Side-chain swaps in an antibody against a LysR family protein

The target is a LysR family regulatory helix-turn-helix protein from Acinetobacter bohemicus: MQLNALRYFVMVATTGSFAATAKHFQVPPSSVSRFISGLEQEIGQQLFYRNTRSVRLTEIGENTMSKLGMYLILLISLTSRLQVRVLV

The starting binder is an antibody Fv: VH: EVQLQQSGAELVRPGALVKLSCKASGFTSKTDQIHWVKQRPEQGLEWIGRIALRVGFAIYDPKFQGKASITADTSSNTAYLQLSSLTSEDTAVYYCARLFIKGPSAAMGYWGQGTSVTVSS VL: DIQMTQSPASLSVSVGETVTITCRASENILNLLAWYQQKQGKSPQLLVYAASSLFDGVPSRFSGSGSGTQYSLKINSLQSEDFGNYYCQHSDSDSPWTFGGGTKLEIK

Predicted structure:
Amino acid sequence: MQLNALRYFVMVATTGSFAATAKHFQVPPSSVSRFISGLEQEIGQQLFYRNTRSVRLTEIGENTMSKLGMYLILLISLTSRLQVRVLV
Amino acid sequence: EVQLQQSGAELVRPGALVKLSCKASGFTSKTDQIHWVKQRPEQGLEWIGRIALRVGFAIYDPKFQGKASITADTSSNTAYLQLSSLTSEDTAVYYCARLFIKGPSAAMGYWGQGTSVTVSS
Amino acid sequence: DIQMTQSPASLSVSVGETVTITCRASENILNLLAWYQQKQGKSPQLLVYAASSLFDGVPSRFSGSGSGTQYSLKINSLQSEDFGNYYCQHSDSDSPWTFGGGTKLEIK
């Protein structure tokens, strides 16, 4: 499981937006979608209900979020900002 | 059990800045969102934006970028709406609302009591 | 942005009548539609989500229907507490959440 896939999953789950997630991590929206789809393939289940209008957690997605600790969620969110600052 | 308590009414002058608060109580989740809605006197509802409470990330209607700033304090489960460069057009009741999620759907399920902001010279 | 066109703008009816309010979206919103009630001087309250699902505590005389771009809220056998303003609203993930213009339901 790639760390970027978890970072994208958490941000999409909390914001409800692929576009906002892509903007936050400064990556193309297609990268966010591709990494999350890879995570879904790895576990064999969808994490989000998807259509052109809705991005909401499935029951499996909710279970995955519930197993992530609040500390880990904050770390994943903050490390994107720290990585950008360190690389620049 | 789910309650949103908003700060009190504001009477302010044009050009000023105001910061409204919305404290959530009861059970909270990792995906909580607070939404802000404007209602001018005798007018309909306008969505301002939302904030993902746990990560503090805000999304706005473009019409309110530059006017509104939405922030959060996760330690107190409080969201804030800051309005800048106030004019008479900003005179309104401002509601906060907490996201309700069921399956693929979401809606503003729980509403605060509203905060009246009056901008007068 | 997705535009929500709500009709009628106002309606004058009597207790016991059945009322239908309509909401048309400028694009297919895939049942991502909610209905809210706002009584005079009060906060809005959620009635219906997902086009047709009743929120907890909402009386069964309220029902939502529709799909695609066309949605309706029906109120059977109006009660005195049902008078007020009604708003539809879509909840698209990547667009501003837009409300309809509202329908004022008044006592005849």

Binder residues are marked HC (heavy chain) or LC (light chain), unmarked residues are the target's, and numbering is sequential along each chain. The HC covers a helical patch around Thr14 and Thr15, while CDR-H3 and the LC meet a loop running from Tyr49 to Leu57. All structures and effects described here are computed, not measured. Each variant is compared with the parent, the best design so far.

1. What does HC or LC editing at the start of CDR-L1, with the swap LC Asn28Arg, do? Predicted binding is weaker, and the parent stays. The backbone of LC Asn28 hydrogen-bonds to Arg53. A second positive charge near that arginine may be unfavorable, but the variant cannot be placed reliably enough to tell.

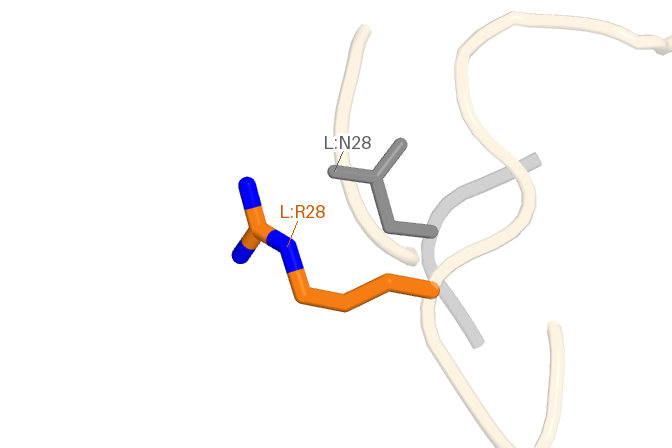
LC Asn28Arg, with the old side chain gray and the new one orange; target residues, blue in other close-ups, are too distant to be drawn. Here and below, any dashes link polar atoms that lie close in one sampled model; a bond that most other predictions lack is treated as absent in the text.

2. How does LC Ser93Phe in CDR-L3 fare? It is predicted to destabilize the complex and is dropped. The serine hydrogen-bonds to the backbone of Arg53 and Val55 and rests against Val55. The variant's geometry is uncertain, though such a close approach plausibly leaves no room for a ring.

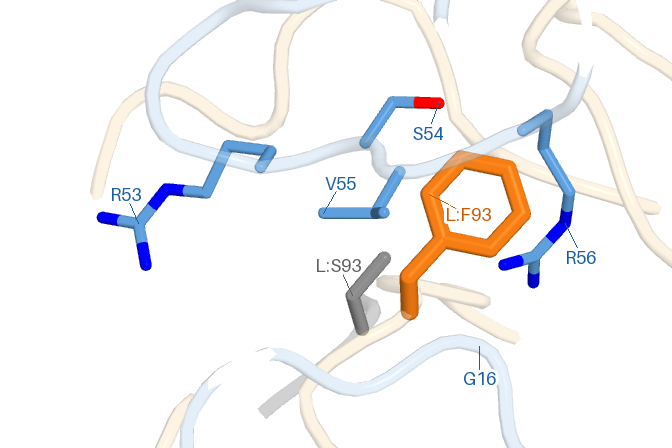
LC Ser93Phe overlaid on the parent's pose, with target Arg53, Ser54 and Val55.

3. What follows from LC Leu32Gln in CDR-L1? Predicted binding is about the same, so leucine stays. Leucine lies against Arg53 and Ser54, whereas glutamine keeps the Ser54 contact and hydrogen-bonds to Thr52 and Ser54. With contacts also shifting elsewhere, the polar gains may simply offset lost packing.

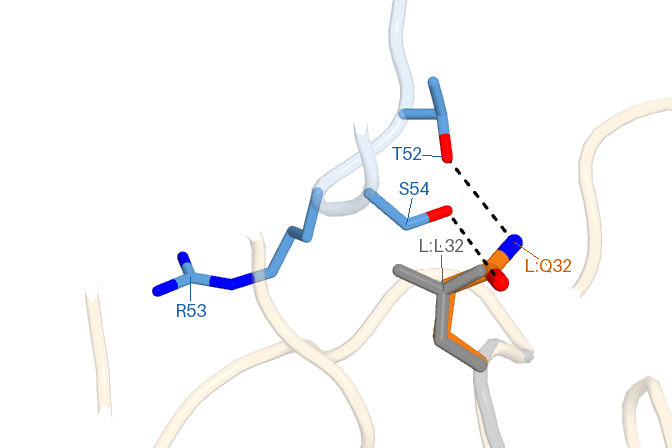
LC Leu32Gln beside target Thr52, Arg53 and Ser54.

4. How does the complex respond to HC Pro104Thr in CDR-H3? The swap weakens predicted binding and is not kept. Proline sits against Tyr49, and its backbone hydrogen-bonds to Ser54. No dependable structure emerges with threonine; the proline ring may both shape the loop and suit the aromatic surface.

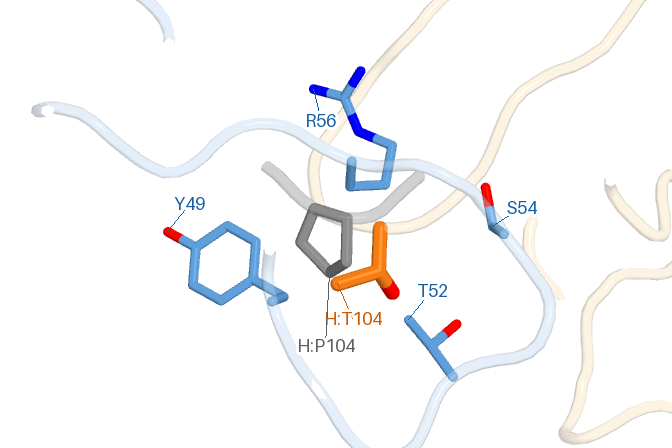
HC Pro104Thr with target Tyr49, Thr52, Ser54 and Arg56.

5. What comes of adding a hydroxyl in CDR-H2 with HC Phe57Tyr? Predicted stability hardly changes, and the parent is retained. Both rings touch Thr15 and His24, with tyrosine trading Ala20 for Met11. The shared aromatic ring seems to matter more than the hydroxyl.

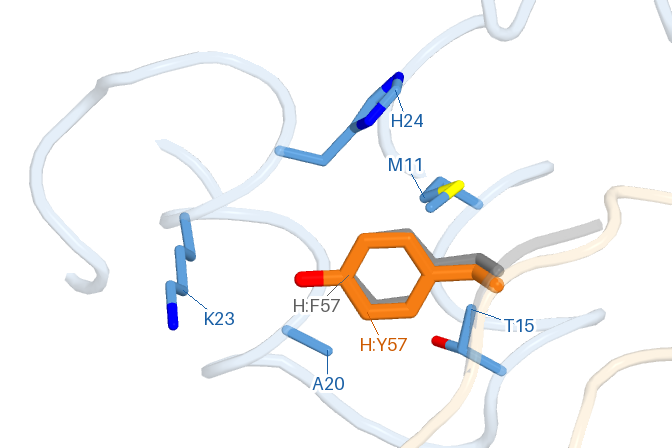
HC Phe57Tyr among target Met11, Thr15, Ala20 and His24.

6. What is the effect of HC Gly103Arg in CDR-H3? Weaker binding is predicted, so glycine remains. Glycine only grazes Tyr49, Arg56 and Leu57. The arginine variant has no trustworthy placement, but the loop may need glycine's small size or backbone freedom.

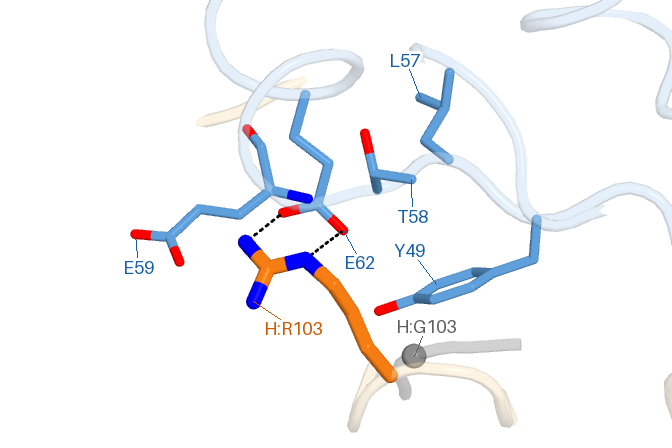
HC Gly103Arg near target Tyr49, Leu57, Glu59 and Glu62.

7. How does HC Arg54Leu in CDR-H2 compare with the parent? Predicted binding is much stronger, and this variant becomes the parent. Arginine lies against Met70, while leucine settles on Thr14. A compact nonpolar side chain probably suits this uncharged patch better than a long cation, which is costly to strip of water. The gain comes even though HC Lys30 loses contact with Met70 and Ile73.

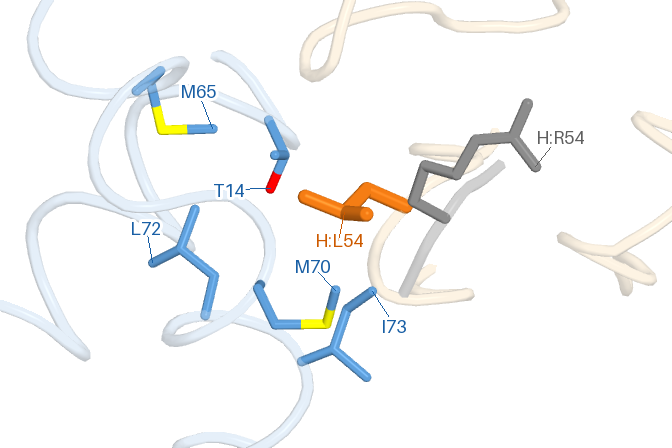
HC Arg54Leu with target Thr14, Met65, Met70, Leu72 and Ile73.

8. What happens with HC Ala106Glu in CDR-H3? The swap is predicted to stabilize the complex and is carried forward. Alanine already touches Arg56, and glutamate adds a salt bridge to it. Arg56 also gains a hydrogen bond from HC Thr31 and packing from HC Ile101, suggesting that the charge pair holds it where other residues can reach it.

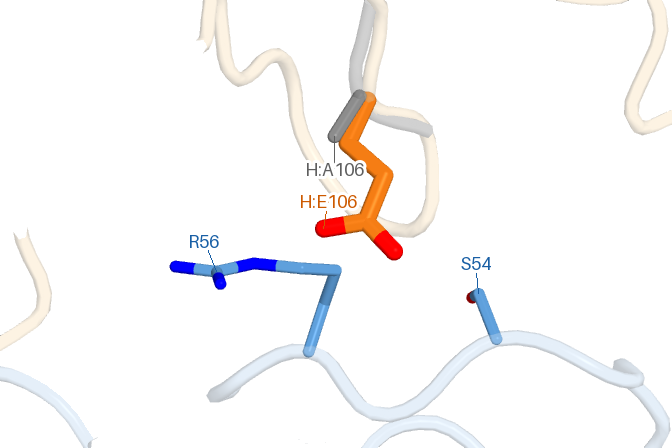
HC Ala106Glu beside target Ser54 and Arg56.

9. What does removing a methyl group in CDR-H1 with HC Thr31Ser do? It makes predicted binding much weaker, and threonine stays. Threonine presses on Ala13 and hydrogen-bonds to Arg56, while serine makes only glancing contact despite keeping a hydroxyl. Nonpolar bulk appears to be needed here.

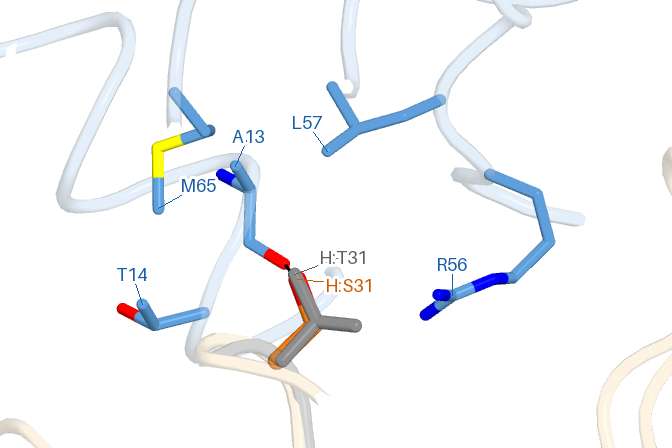
HC Thr31Ser with target Ala13, Thr14, Arg56 and Leu57.

10. And HC Thr31Leu, at the same position? Predicted binding is essentially level, leaving the parent in place. Leucine gives up the Arg56 hydrogen bond but touches Thr14 and Leu57 as well as Ala13. Broader packing may make up for the lost bond, something serine cannot offer.

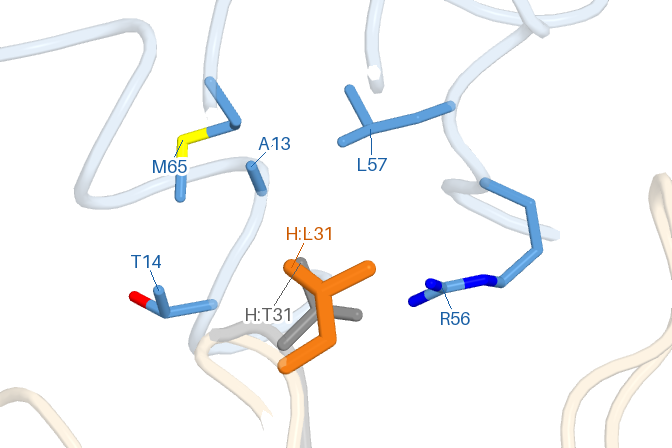
HC Thr31Leu among target Ala13, Thr14, Arg56 and Leu57.

11. Where does LC Ser93Arg in CDR-L3 lead? It is predicted to destabilize the complex sharply and is discarded. Arginine keeps the backbone-to-backbone bond with Arg53 and the packing against Ser54 and Val55. Serine's other bond to the Arg53 backbone disappears, however, as does the bond from HC Thr31 to Arg56. Together with the phenylalanine variant, this suggests a need for a small hydrogen-bonding side chain.

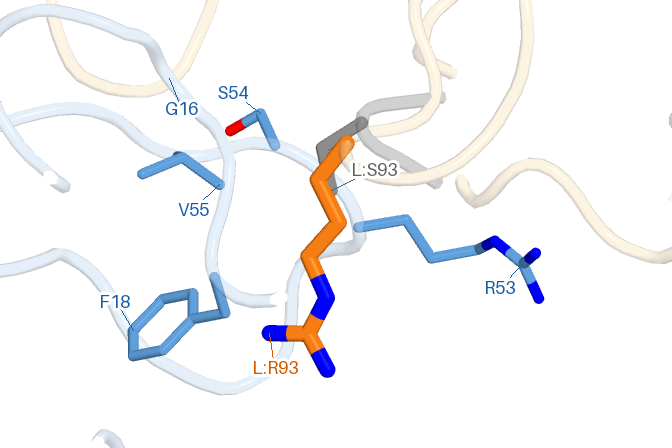
LC Ser93Arg near target Phe18, Arg53, Ser54 and Val55.

12. How does LC Leu32Val in CDR-L1 turn out? Stronger binding is predicted, making this the new parent. Valine keeps leucine's contact with Arg53 but leaves Ser54, which HC Glu106 now touches. The shorter side chain may make room for that glutamate, whereas leucine and glutamine both lie against Ser54 themselves.

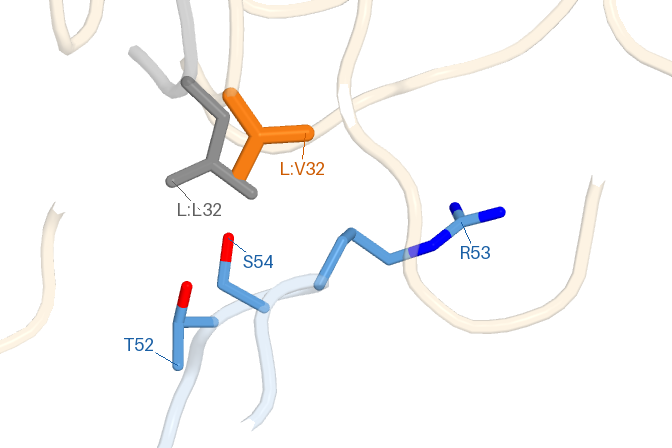
LC Leu32Val beside target Thr52, Arg53 and Ser54.

13. What if HC Glu106Ala restores the starting residue in CDR-H3? Predicted binding is weaker, so glutamate is kept. Alanine still touches Arg56, but the salt bridge, the Ser54 contact and the bond from HC Thr31 to Arg56 all vanish. This supports the idea that glutamate organizes the contacts around Arg56.

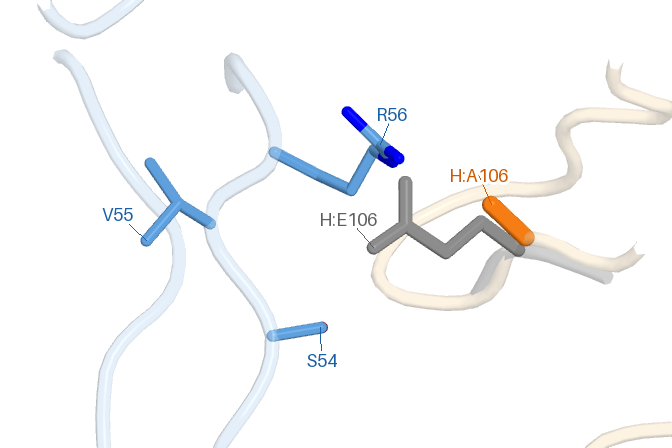
HC Glu106Ala with target Ser54, Val55 and Arg56.

14. What results from HC Gly103Leu in CDR-H3? The complex is predicted to be far less stable, and the swap is rejected. Glycine skims Tyr49 and Arg56; leucine likewise only skims Tyr49, Leu57 and Glu62, while HC Glu106 loses Ser54. These changes hardly explain so large a drop. Since arginine also does poorly, the loop's shape may depend on glycine.

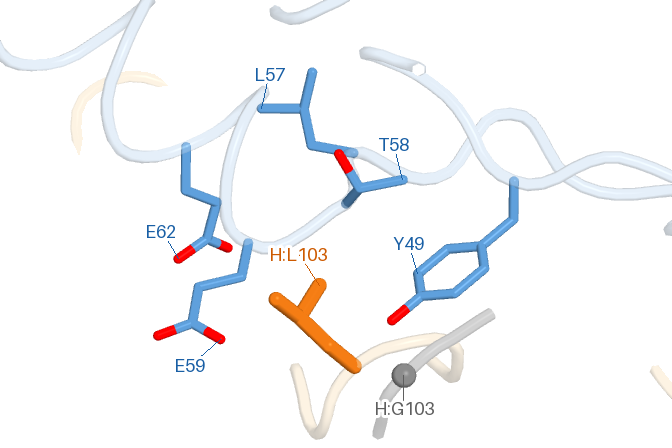
HC Gly103Leu near target Tyr49, Leu57 and Glu62.

15. How does HC Ala52Trp in CDR-H2 affect the design? Predicted binding is far weaker, and alanine stays. Its methyl group fits against Thr14 and Thr15. Tryptophan is probably too large for that space, although the variant's modelled arrangement is too uncertain to show a clash.

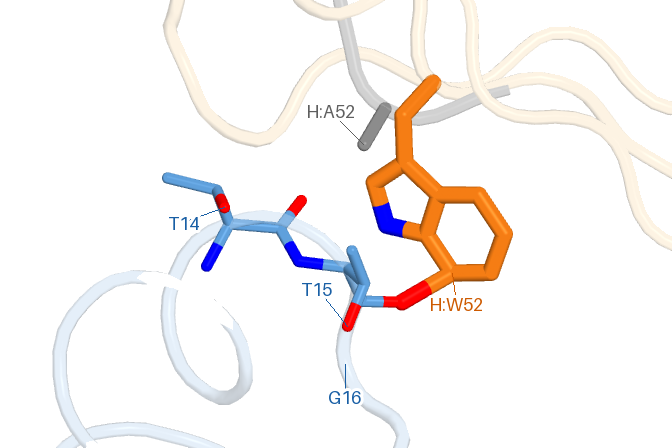
HC Ala52Trp with target Thr14, Thr15 and Gly16.

16. What does HC Ile101Val in CDR-H3 bring? There is no clear change in predicted binding, so the parent stands. Both branched side chains rest against Arg56, and isoleucine's extra carbon seems to add little.

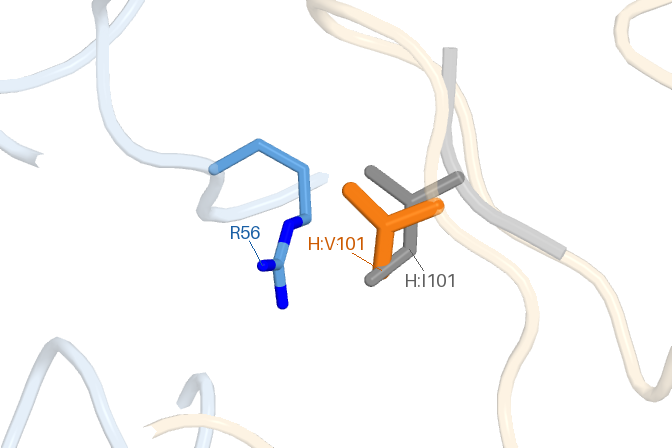
HC Ile101Val beside target Arg56.

The best design overall is variant 12, which carries HC Arg54Leu, HC Ala106Glu and LC Leu32Val. Its predicted binding is much stronger than the starting design's, and its interface is modelled with confidence.

Its sequence is: VH: EVQLQQSGAELVRPGALVKLSCKASGFTSKTDQIHWVKQRPEQGLEWIGRIALLVGFAIYDPKFQGKASITADTSSNTAYLQLSSLTSEDTAVYYCARLFIKGPSEAMGYWGQGTSVTVSS VL: DIQMTQSPASLSVSVGETVTITCRASENILNVLAWYQQKQGKSPQLLVYAASSLFDGVPSRFSGSGSGTQYSLKINSLQSEDFGNYYCQHSDSDSPWTFGGGTKLEIK

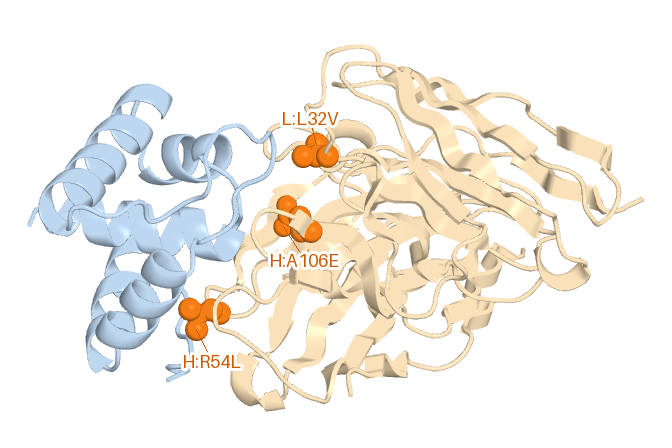
The whole final complex, with the target pale blue, the binder pale orange and the side chains that differ from the start as orange spheres.

On the helical patch around Thr14 and Thr15, the predictions favor well-fitted nonpolar contact: leucine rather than arginine at HC 54, a small alanine at HC 52, and either phenylalanine or tyrosine at HC 57. HC 31 appears to need enough bulk to reach Ala13, which threonine and leucine both supply.

On the target's loop, they favor acidic partners for the arginines. HC Glu106 pairs with Arg56, flanked by isoleucine or valine at HC 101. LC Glu27 and LC Asp92 pair with Arg53, though no variant tests them. A short valine is preferred at LC 32, serine at LC 93 to bond with the target's backbone, and glycine and proline at HC 103 and HC 104 beside Tyr49.

The predictions argue against large side chains at HC 52, HC 103 and LC 93, arginine at LC 28, serine at HC 31, threonine at HC 104, and giving up the acid at HC 106.